Antibody side chains at the surface of pyridoxamine 5'-phosphate oxidase

The target is a pyridoxamine 5'-phosphate oxidase from Actinomycetota, possibly a single domain of it. The site consists mostly of loops, one rich in glycine and alanine and another in proline and acidic residues, with short pieces of helix and strand alongside.

Target sequence: MSIPVSVVDVPTRLEEYGTAAFLVTVSPDGTPKVVHVAVVWEAGAATFRCAPGSGTLRNLGGVTRATDGPDATAGSGAGLGPATLIFPGPDVDTHSWLVDTTGQVHPDDPELALLAYESGVLHRPASGEQVHC

Starting antibody Fv: VH: DVQLQESGPSLVKPSQTLSLTCSVTGDSSKLLFWSWIRKFPGNRLEYMGYVDKTGSTYYNPSLKSRISITRDTSKNQYYLDLNSVTTEDTATYYCANLNTPYWGQGTLVTVSA VL: DIVLTQSPATLSVTPGNSVSLSCRASQSVDEFLHWYQQKSHESPRLLIKFASDRLSGIPSRFSGSGSGTDFTLSINSVETEDFGMYFCQQFRSSPSTFGGGTKLEIK

Structure prediction before any mutation:
Amino acid sequence: MSIPVSVVDVPTRLEEYGTAAFLVTVSPDGTPKVVHVAVVWEAGAATFRCAPGSGTLRNLGGVTRATDGPDATAGSGAGLGPATLIFPGPDVDTHSWLVDTTGQVHPDDPELALLAYESGVLHRPASGEQVHC
Amino acid sequence: DVQLQESGPSLVKPSQTLSLTCSVTGDSSKLLFWSWIRKFPGNRLEYMGYVDKTGSTYYNPSLKSRISITRDTSKNQYYLDLNSVTTEDTATYYCANLNTPYWGQGTLVTVSA
Amino acid sequence: DIVLTQSPATLSVTPGNSVSLSCRASQSVDEFLHWYQQKSHESPRLLIKFASDRLSGIPSRFSGSGSGTDFTLSINSVETEDFGMYFCQQFRSSPSTFGGGTKLEIK
Repeated sequence: MSIPVSVVDVPTRLEEYGTAAFLVTVSPDGTPKVVHVAVVWEAGAATFRCAPGSGTLRNLGGVTRATDGPDATAGSGAGLGPATLIFPGPDVDTHSWLVDTTGQVHPDDPELALLAYESGVLHRPASGEQVHC
Repeated sequence: DVQLQESGPSLVKPSQTLSLTCSVTGDSSKLLFWSWIRKFPGNRLEYMGYVDKTGSTYYNPSLKSRISITRDTSKNQYYLDLNSVTTEDTATYYCANLNTPYWGQGTLVTVSA
Repeated sequence: DIVLTQSPATLSVTPGNSVSLSCRASQSVDEFLHWYQQKSHESPRLLIKFASDRLSGIPSRFSGSGSGTDFTLSINSVETEDFGMYFCQQFRSSPSTFGGGTKLEIK
């Protein structure tokens, strides 16, 4: 149930969904962290800006991953972190807008996250009313 | 898998403009800021400024009237121009993406007559 | 500009021993402080972000602590590859500034 959203469509989607979103980041041990943010789109850079708080900012810093061995030199420690924005739809039968980004901390404002657009989709729950976990 | 490499003259005369190029290879599409840092004799580091993906710049006020940082996106290159140099501008110059591990290897520039 | 004062300027250590390097800020930088290692003829290597967050690929013997004005980089059981310069950097206030460095050398 996915409809691709290209970067050029972002302004239209922001008018449709608003600028409030949930931001998901992942700690080094794989634990997700979710915060509610207001975003600003910067079209020339294809980035969202937001002020998500220190825990989320630390997750974007490329911290030690639990799968690294002692003194490991491998990994994705580029100072960039994956982050997903979720712009919820108003009810269960409508699409939510899901955006995958690569995030980093602004070099001059350490309370700002910059989230570079990677991909986006409009997604809705599959039909069928049983919910099993 | 991003690599940065500084290039330019190793010797510049006083009053001239110091011009350096940072060449970037690998997938740099997610990096947003390209900075210049210099290290003086005696191990003092100075953050000079950056240019971002949109062409917006920040310059350290200590250099404000002498510095220009620019970008050529078609060549994936970033440039430092420092005007009116003196012997006090002798340093190793690095291009870097601050707050990430991506730094060039550095190039020593000597300013002397 | 925020001044970062690193101490000691030089620290001599026998491999296998542990050391602590100090960085003190002239005003609070909260947790917005990085640590770098620089070996001879190399570029600075980012070790620690946000005072305490070790970057992926950095050995676990490195750890950072502190907030506000007083910060410490600890190296547990120093190895021969650890000798070189160590710098702190604040990014709380523009311009970002660096400390004067601590040279870690073999005793």

All structures and binding outcomes here come from computational prediction, not measurement. Antibody residues are marked HC (heavy chain) or LC (light chain) and numbered sequentially along each chain; unmarked residues belong to the target. Each variant is compared with its parent, the best design so far.

What happens with HC p.Ser29Phe in CDR-H1 and HC p.Tyr102Asp in CDR-H3? Predicted affinity increases, and this variant becomes the parent. HC Tyr102 rests against Ala78, whereas the smaller aspartate hydrogen-bonds to Ser76, a natural partner for a carboxylate. HC Phe29 grazes Glu118, where serine has no steady contact. Either replacement could account for the gain.

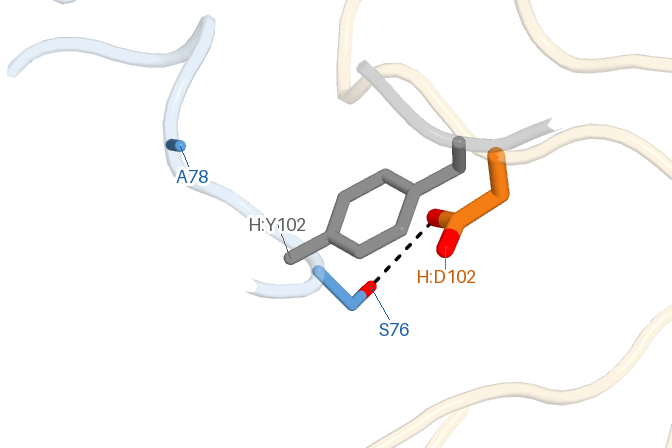
HC p.Tyr102Asp with Ser76 and Ala78, showing the old side chain gray, the new one orange and target residues blue. The close-ups each come from a single predicted structure, whose polar contacts are dashed; some don't hold up in repeat predictions, and the text doesn't count them.

How do LC p.Phe32Ile in CDR-L1 and LC p.Leu55Arg in CDR-L2 fare? Predicted affinity decreases sharply, so the parent stays. In the parent, LC Phe32 lies against Pro110 and LC Leu55 against Ala78. The variant cannot be placed reliably, but losing a ring and introducing a charge could each disturb these nonpolar contacts.

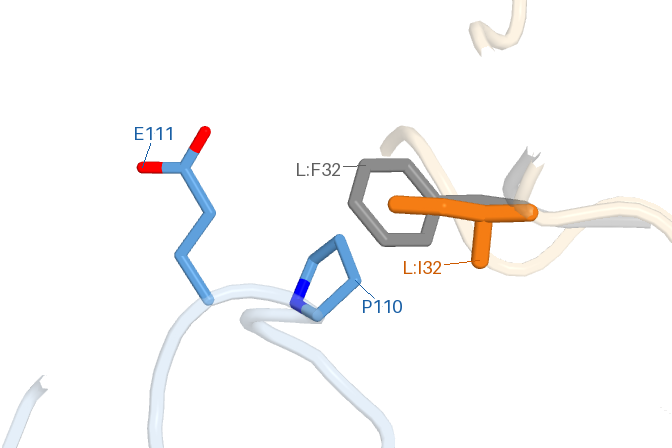
LC p.Phe32Ile laid onto the parent's pose, beside Pro110 and Glu111.

What follows from LC p.Ser52Leu in CDR-L2 with LC p.Phe91Trp and LC p.Arg92Leu in CDR-L3? There is a large decrease in predicted affinity, and none is kept. The binding geometry is uncertain. Leucine side chains can reproduce neither the LC Ser52 hydrogen bond to Arg58 nor the LC Arg92 salt bridge to Glu111, and tryptophan may crowd Pro110.

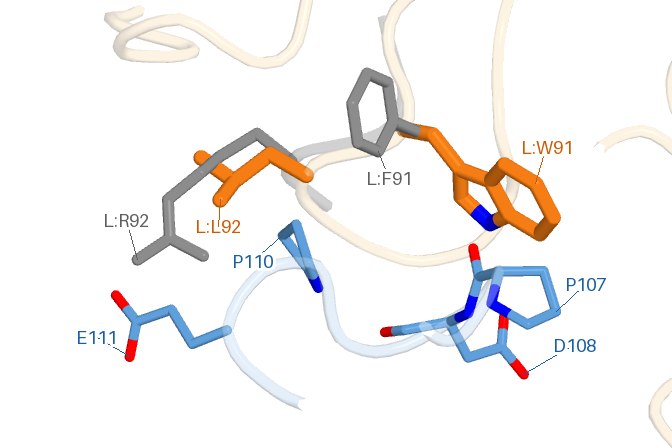
LC p.Phe91Trp and LC p.Arg92Leu laid onto the parent's pose, with Pro107, Asp108, Pro110 and Glu111.

What does LC p.Arg92Val do alone? Predicted affinity decreases steeply, and arginine stays. No dependable pose emerges, but valine is short and uncharged, so losing the salt bridge to Glu111 is a likely cause.

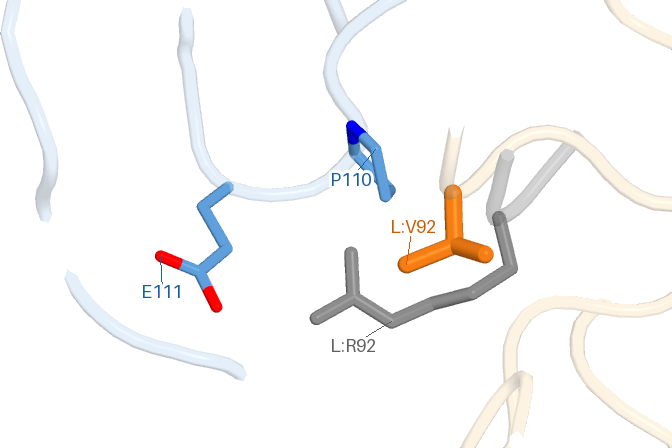
LC p.Arg92Val beside Pro110 and Glu111.

And LC p.Leu55Val? Predicted affinity increases, giving a new parent. Leucine presses on Ala78, while the shorter valine brushes Ala74, Gly75 and Ala78, perhaps leaving this loop more room. Elsewhere, HC Lys30 leaves Leu80 and gains a salt bridge to Glu118 and a backbone hydrogen bond to Gln104, so the benefit may be indirect.

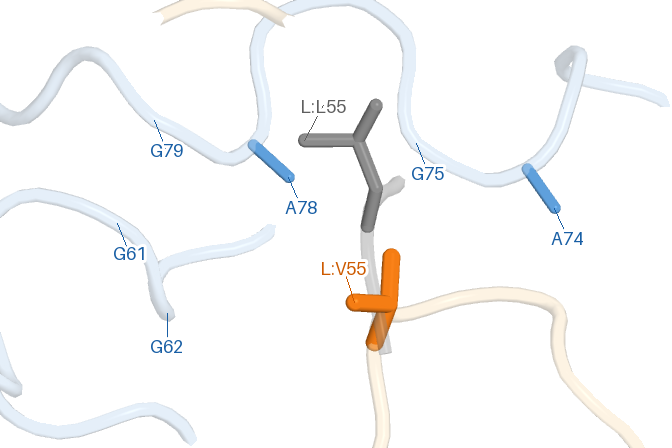
LC p.Leu55Val with nearby residues including Ala74, Gly75 and Ala78.

What if HC p.Lys30His in CDR-H1 accompanies the reversions HC p.Asp102Tyr and LC p.Val55Leu? Predicted affinity decreases greatly, and the parent stands. Histidine keeps the lysine's contact with Thr102 but loses the bonds to Gln104 and Glu118. The antibody shifts, and CDR-H3 loses backbone hydrogen bonds to Gly77 and Gly79. With earlier changes also undone, histidine cannot be singled out.

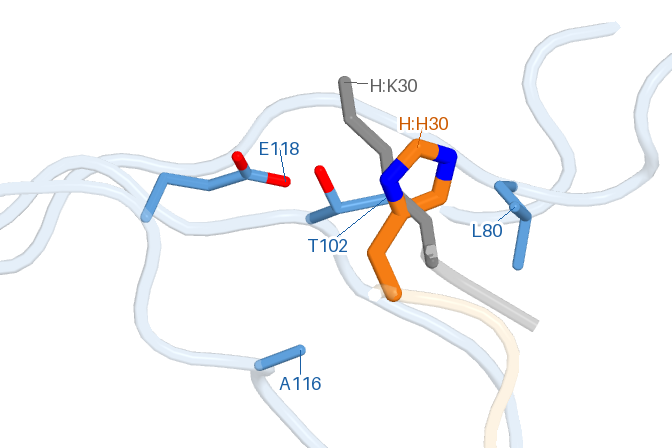
HC p.Lys30His among Leu80, Thr102, Ala116 and Glu118.

How does the framework replacement LC p.Lys49Arg perform with LC p.Ser96Thr in CDR-L3? The pair increases predicted affinity and is carried forward. Lysine hydrogen-bonds to the Gly61 backbone; arginine bonds to the backbones of Arg58 and Leu60 while still resting on Gly61. Its broad guanidinium group suits bridging carbonyls. Neither residue at LC 96 makes steady contact, so arginine is the likelier contributor, though it is not tested alone.

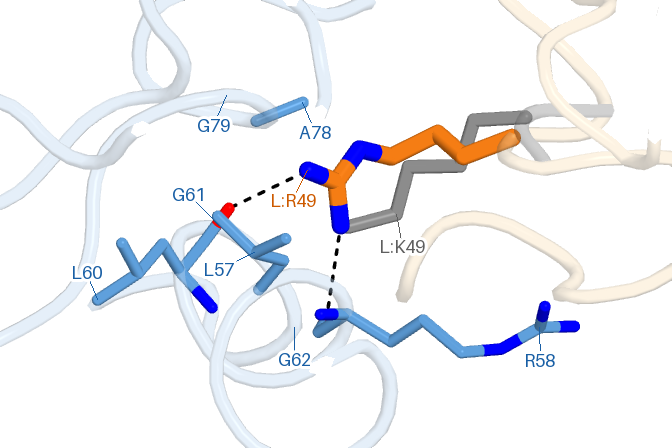
LC p.Lys49Arg with surrounding residues including Arg58, Leu60 and Gly61.

What comes of HC p.Tyr50Phe in CDR-H2 plus LC p.Phe91Leu? A steep decrease in predicted affinity leaves the parent in place. The variant has no trustworthy pose. It lacks both the HC Tyr50 hydroxyl that bonds to Asp108 and the LC Phe91 ring that meets Pro110, and either loss could matter.

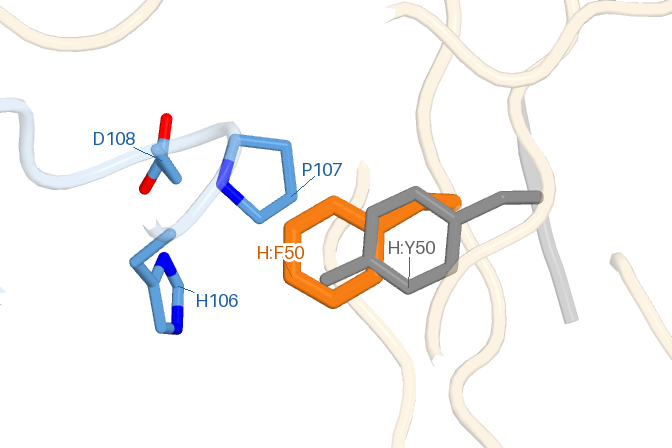
HC p.Tyr50Phe beside His106, Pro107 and Asp108.

What about HC p.Lys53Pro in CDR-H2 with LC p.Phe50Tyr and LC p.Asp53Tyr in CDR-L2? Predicted affinity decreases, and the set is dropped. Proline loses the lysine's contact with Ala45. LC 50 moves from Leu57 and Arg58 to Val63, and LC 53 trades its Arg58 salt bridge for packing. The pose shifts and HC Thr100 loses its backbone bonds to Gly77, Ala78 and Gly79, which may explain the cost.

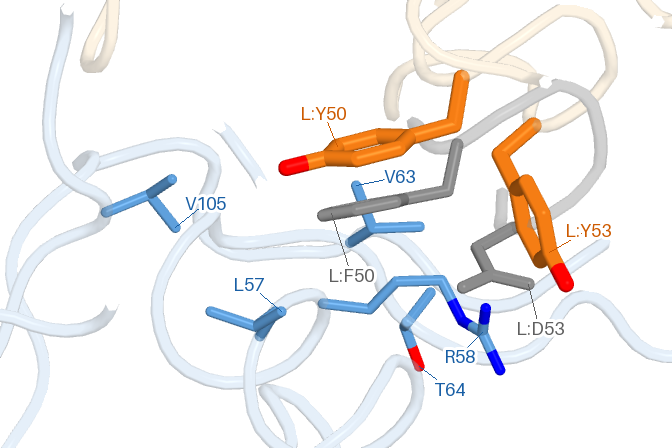
LC p.Phe50Tyr and LC p.Asp53Tyr with Leu57, Arg58, Val63, Thr64 and Val105.

What is the effect of LC p.Phe32Leu by itself? Predicted affinity decreases sharply, so phenylalanine remains. The ring covers Pro110 and Glu111, but leucine reaches only Pro110, and the LC Arg92 salt bridge to Glu111 disappears. The ring may help hold that glutamate in position.

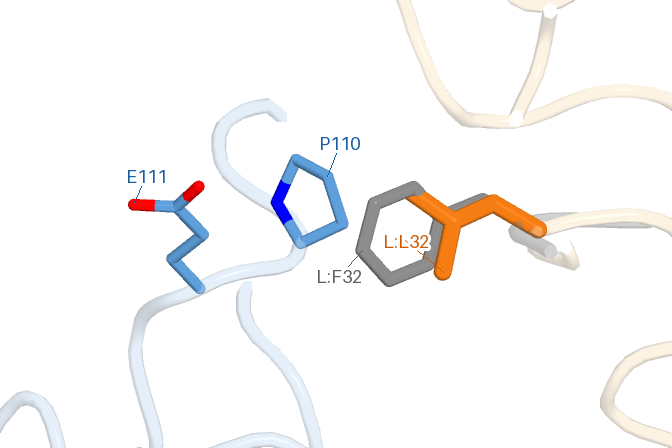
LC p.Phe32Leu next to Pro110 and Glu111.

How do HC p.Lys30Leu and LC p.Phe50Leu behave together? They greatly decrease predicted affinity and are discarded. HC Leu30 keeps the Leu80 contact and adds Thr102 and a backbone bond to Gln104. However, LC Leu50 no longer reaches Leu57, and LC Ser52 loses its bond to Arg58. This points toward the missing ring, without isolating it.

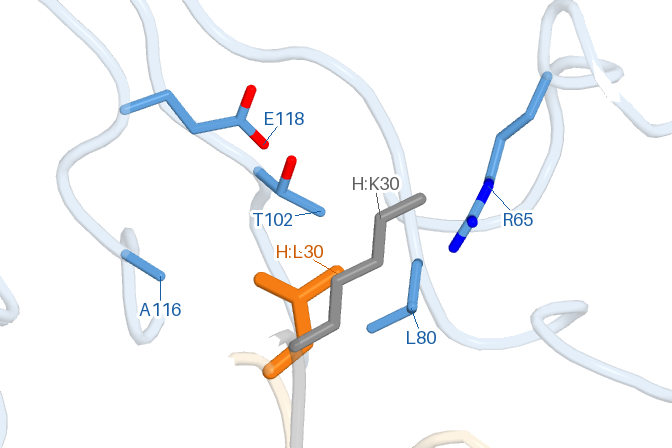
HC p.Lys30Leu with Arg65, Leu80, Thr102, Ala116 and Glu118.

What results from LC p.Asp30Ser in CDR-L1 with the reversion LC p.Arg49Lys? Predicted affinity decreases, and the parent is retained. Serine removes a negative charge near Glu111, which would be expected to help. Lysine bonds to the Leu60 and Ala78 backbones but gives up Arg58 and Gly61, consistent with arginine fitting better here.

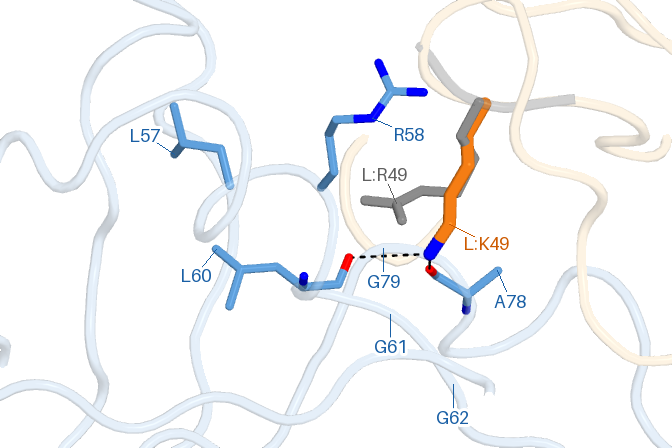
LC p.Arg49Lys with neighbors including Arg58, Leu60, Gly61 and Ala78.

Where do LC p.Phe32Val and LC p.Ser52Asp lead? The decrease in predicted affinity is large, and neither is adopted. Valine, like leucine, touches Pro110 but misses Glu111. LC Asp52 turns a hydrogen bond to Arg58 into a salt bridge, but LC Asp53 loses its own, so the arginine merely changes partners.

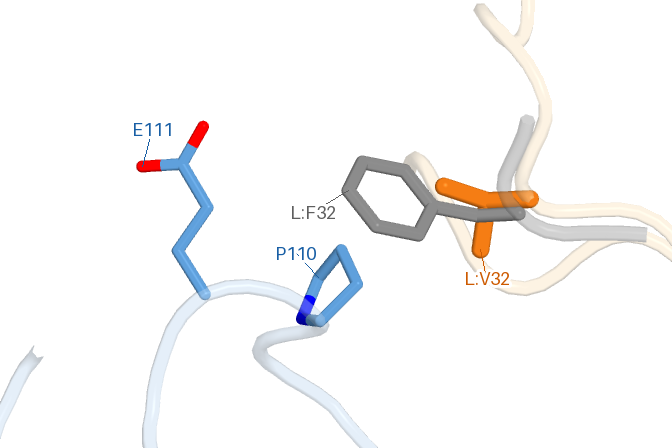
LC p.Phe32Val alongside Pro110 and Glu111.

What do HC p.Lys30Arg, HC p.Lys53Phe and LC p.Arg92Tyr do in combination? Predicted affinity decreases heavily, leaving the parent unchanged. The original lysines touch Leu80 and Ala45, respectively, while LC Arg92 meets Pro110 and pairs with Glu111. The new contacts are too uncertain to read, but the result matches the other replacements of that arginine.

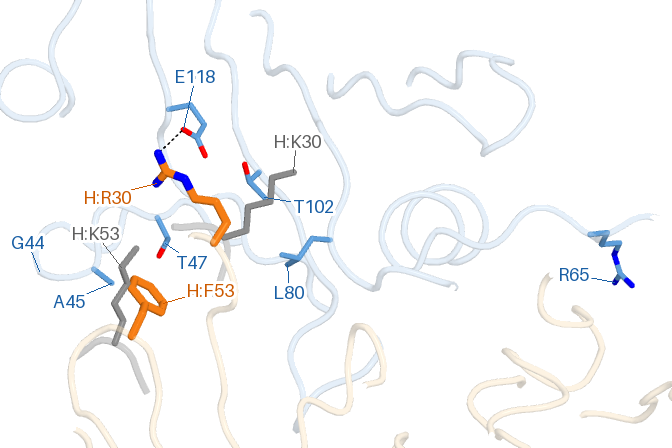
HC p.Lys30Arg and HC p.Lys53Phe with residues including Ala45, Leu80 and Glu118.

How does the design respond to HC p.Leu32Tyr in CDR-H1 and HC p.Tyr58Ile in CDR-H2? Its predicted affinity decreases, so both are set aside. HC Leu32 nestles against Thr47, Gln104 and Leu114. Tyrosine adds Ala45 and a hydrogen bond to Glu42 but loses Gln104, perhaps fitting the patch less well. HC 58 only skims Asp108 before and after, and the contacts do not clearly explain the decline.

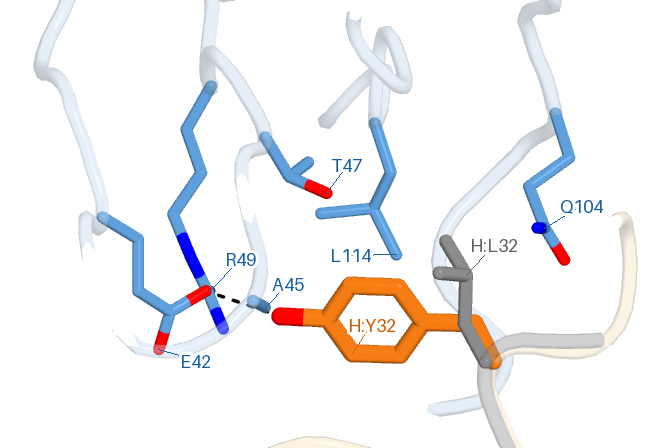
HC p.Leu32Tyr among Glu42, Ala45, Thr47, Arg49, Gln104 and Leu114.

What does LC p.Phe91Leu do on its own? Predicted affinity decreases strongly, and the parent keeps phenylalanine. Packing against Pro110 dwindles to a slight touch, and LC Ser52 loses its bond to Arg58. A flat aromatic face probably suits proline better. This replacement could suffice to explain the earlier result with HC p.Tyr50Phe, leaving that hydroxyl's value unknown.

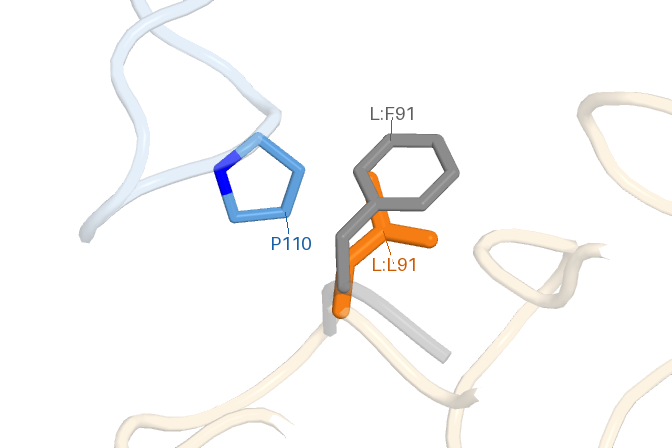
LC p.Phe91Leu beside Pro110.

What happens when HC p.Tyr58Lys joins HC p.Leu98Ile in CDR-H3 and LC p.Asp53Gln? Predicted affinity increases, and all are kept. HC Lys58 turns a glancing contact with Asp108 into a salt bridge, complementing the acidic loop. LC Gln53 exchanges the Arg58 salt bridge for a hydrogen bond to that residue's backbone, and HC 98 has no steady contact either way. The new charge pair is a plausible cause, but the contributions are not separated.

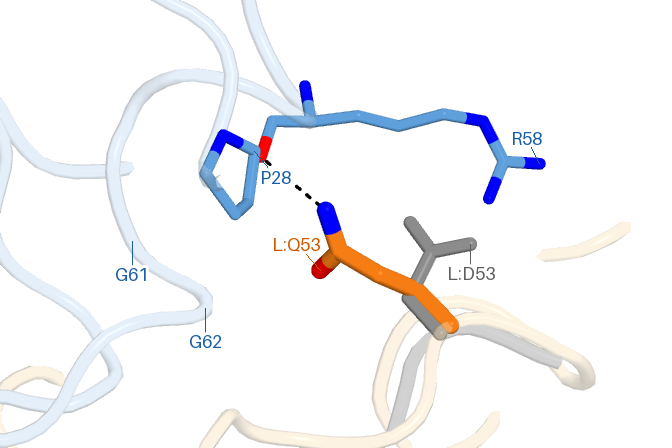
LC p.Asp53Gln with Pro28, Arg58, Gly61 and Gly62.

This variant is the best overall, with a confidently modelled interface and a large increase in predicted affinity over the start. Its HC carries p.Ser29Phe, p.Tyr58Lys, p.Leu98Ile and p.Tyr102Asp, and its LC carries p.Lys49Arg, p.Asp53Gln, p.Leu55Val and p.Ser96Thr.

Final sequence: VH: DVQLQESGPSLVKPSQTLSLTCSVTGDSFKLLFWSWIRKFPGNRLEYMGYVDKTGSTKYNPSLKSRISITRDTSKNQYYLDLNSVTTEDTATYYCANINTPDWGQGTLVTVSA VL: DIVLTQSPATLSVTPGNSVSLSCRASQSVDEFLHWYQQKSHESPRLLIRFASQRVSGIPSRFSGSGSGTDFTLSINSVETEDFGMYFCQQFRSSPTTFGGGTKLEIK

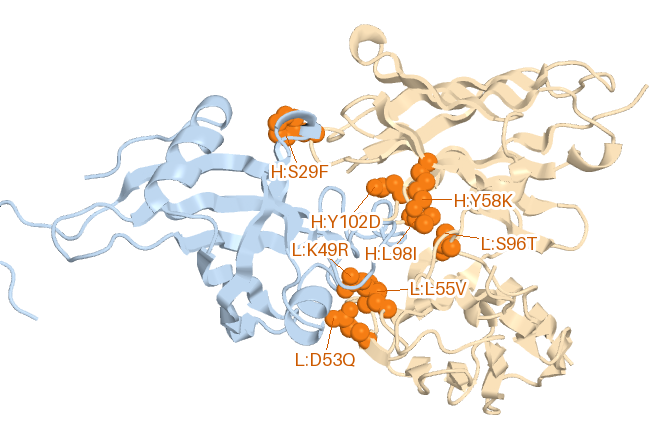
The whole final complex, with the target pale blue, the antibody pale orange and side chains that differ from the start as orange spheres.

The predictions most clearly favor phenylalanine at LC 32 and LC 91 against Pro110, with arginine at LC 92 pairing with Glu111. Single replacements support each of these, as well as a compact valine at LC 55 beside Ala78.

On the weaker evidence of combined replacements, they favor arginine at LC 49 for backbone carbonyls, phenylalanine at LC 50 against Leu57 and Arg58, and leucine at HC 32 against Thr47, Gln104 and Leu114. The same holds for lysine at HC 58 near Asp108 and aspartate at HC 102 near Ser76. LC 53 appears not to need a charge.

The predictions disfavor exchanging the rings around Pro110 for aliphatic side chains, removing the positive charge at LC 92, and combinations that pull the CDR-H3 backbone away from Gly77 through Gly79. Added contacts elsewhere do not make up for such losses in these models.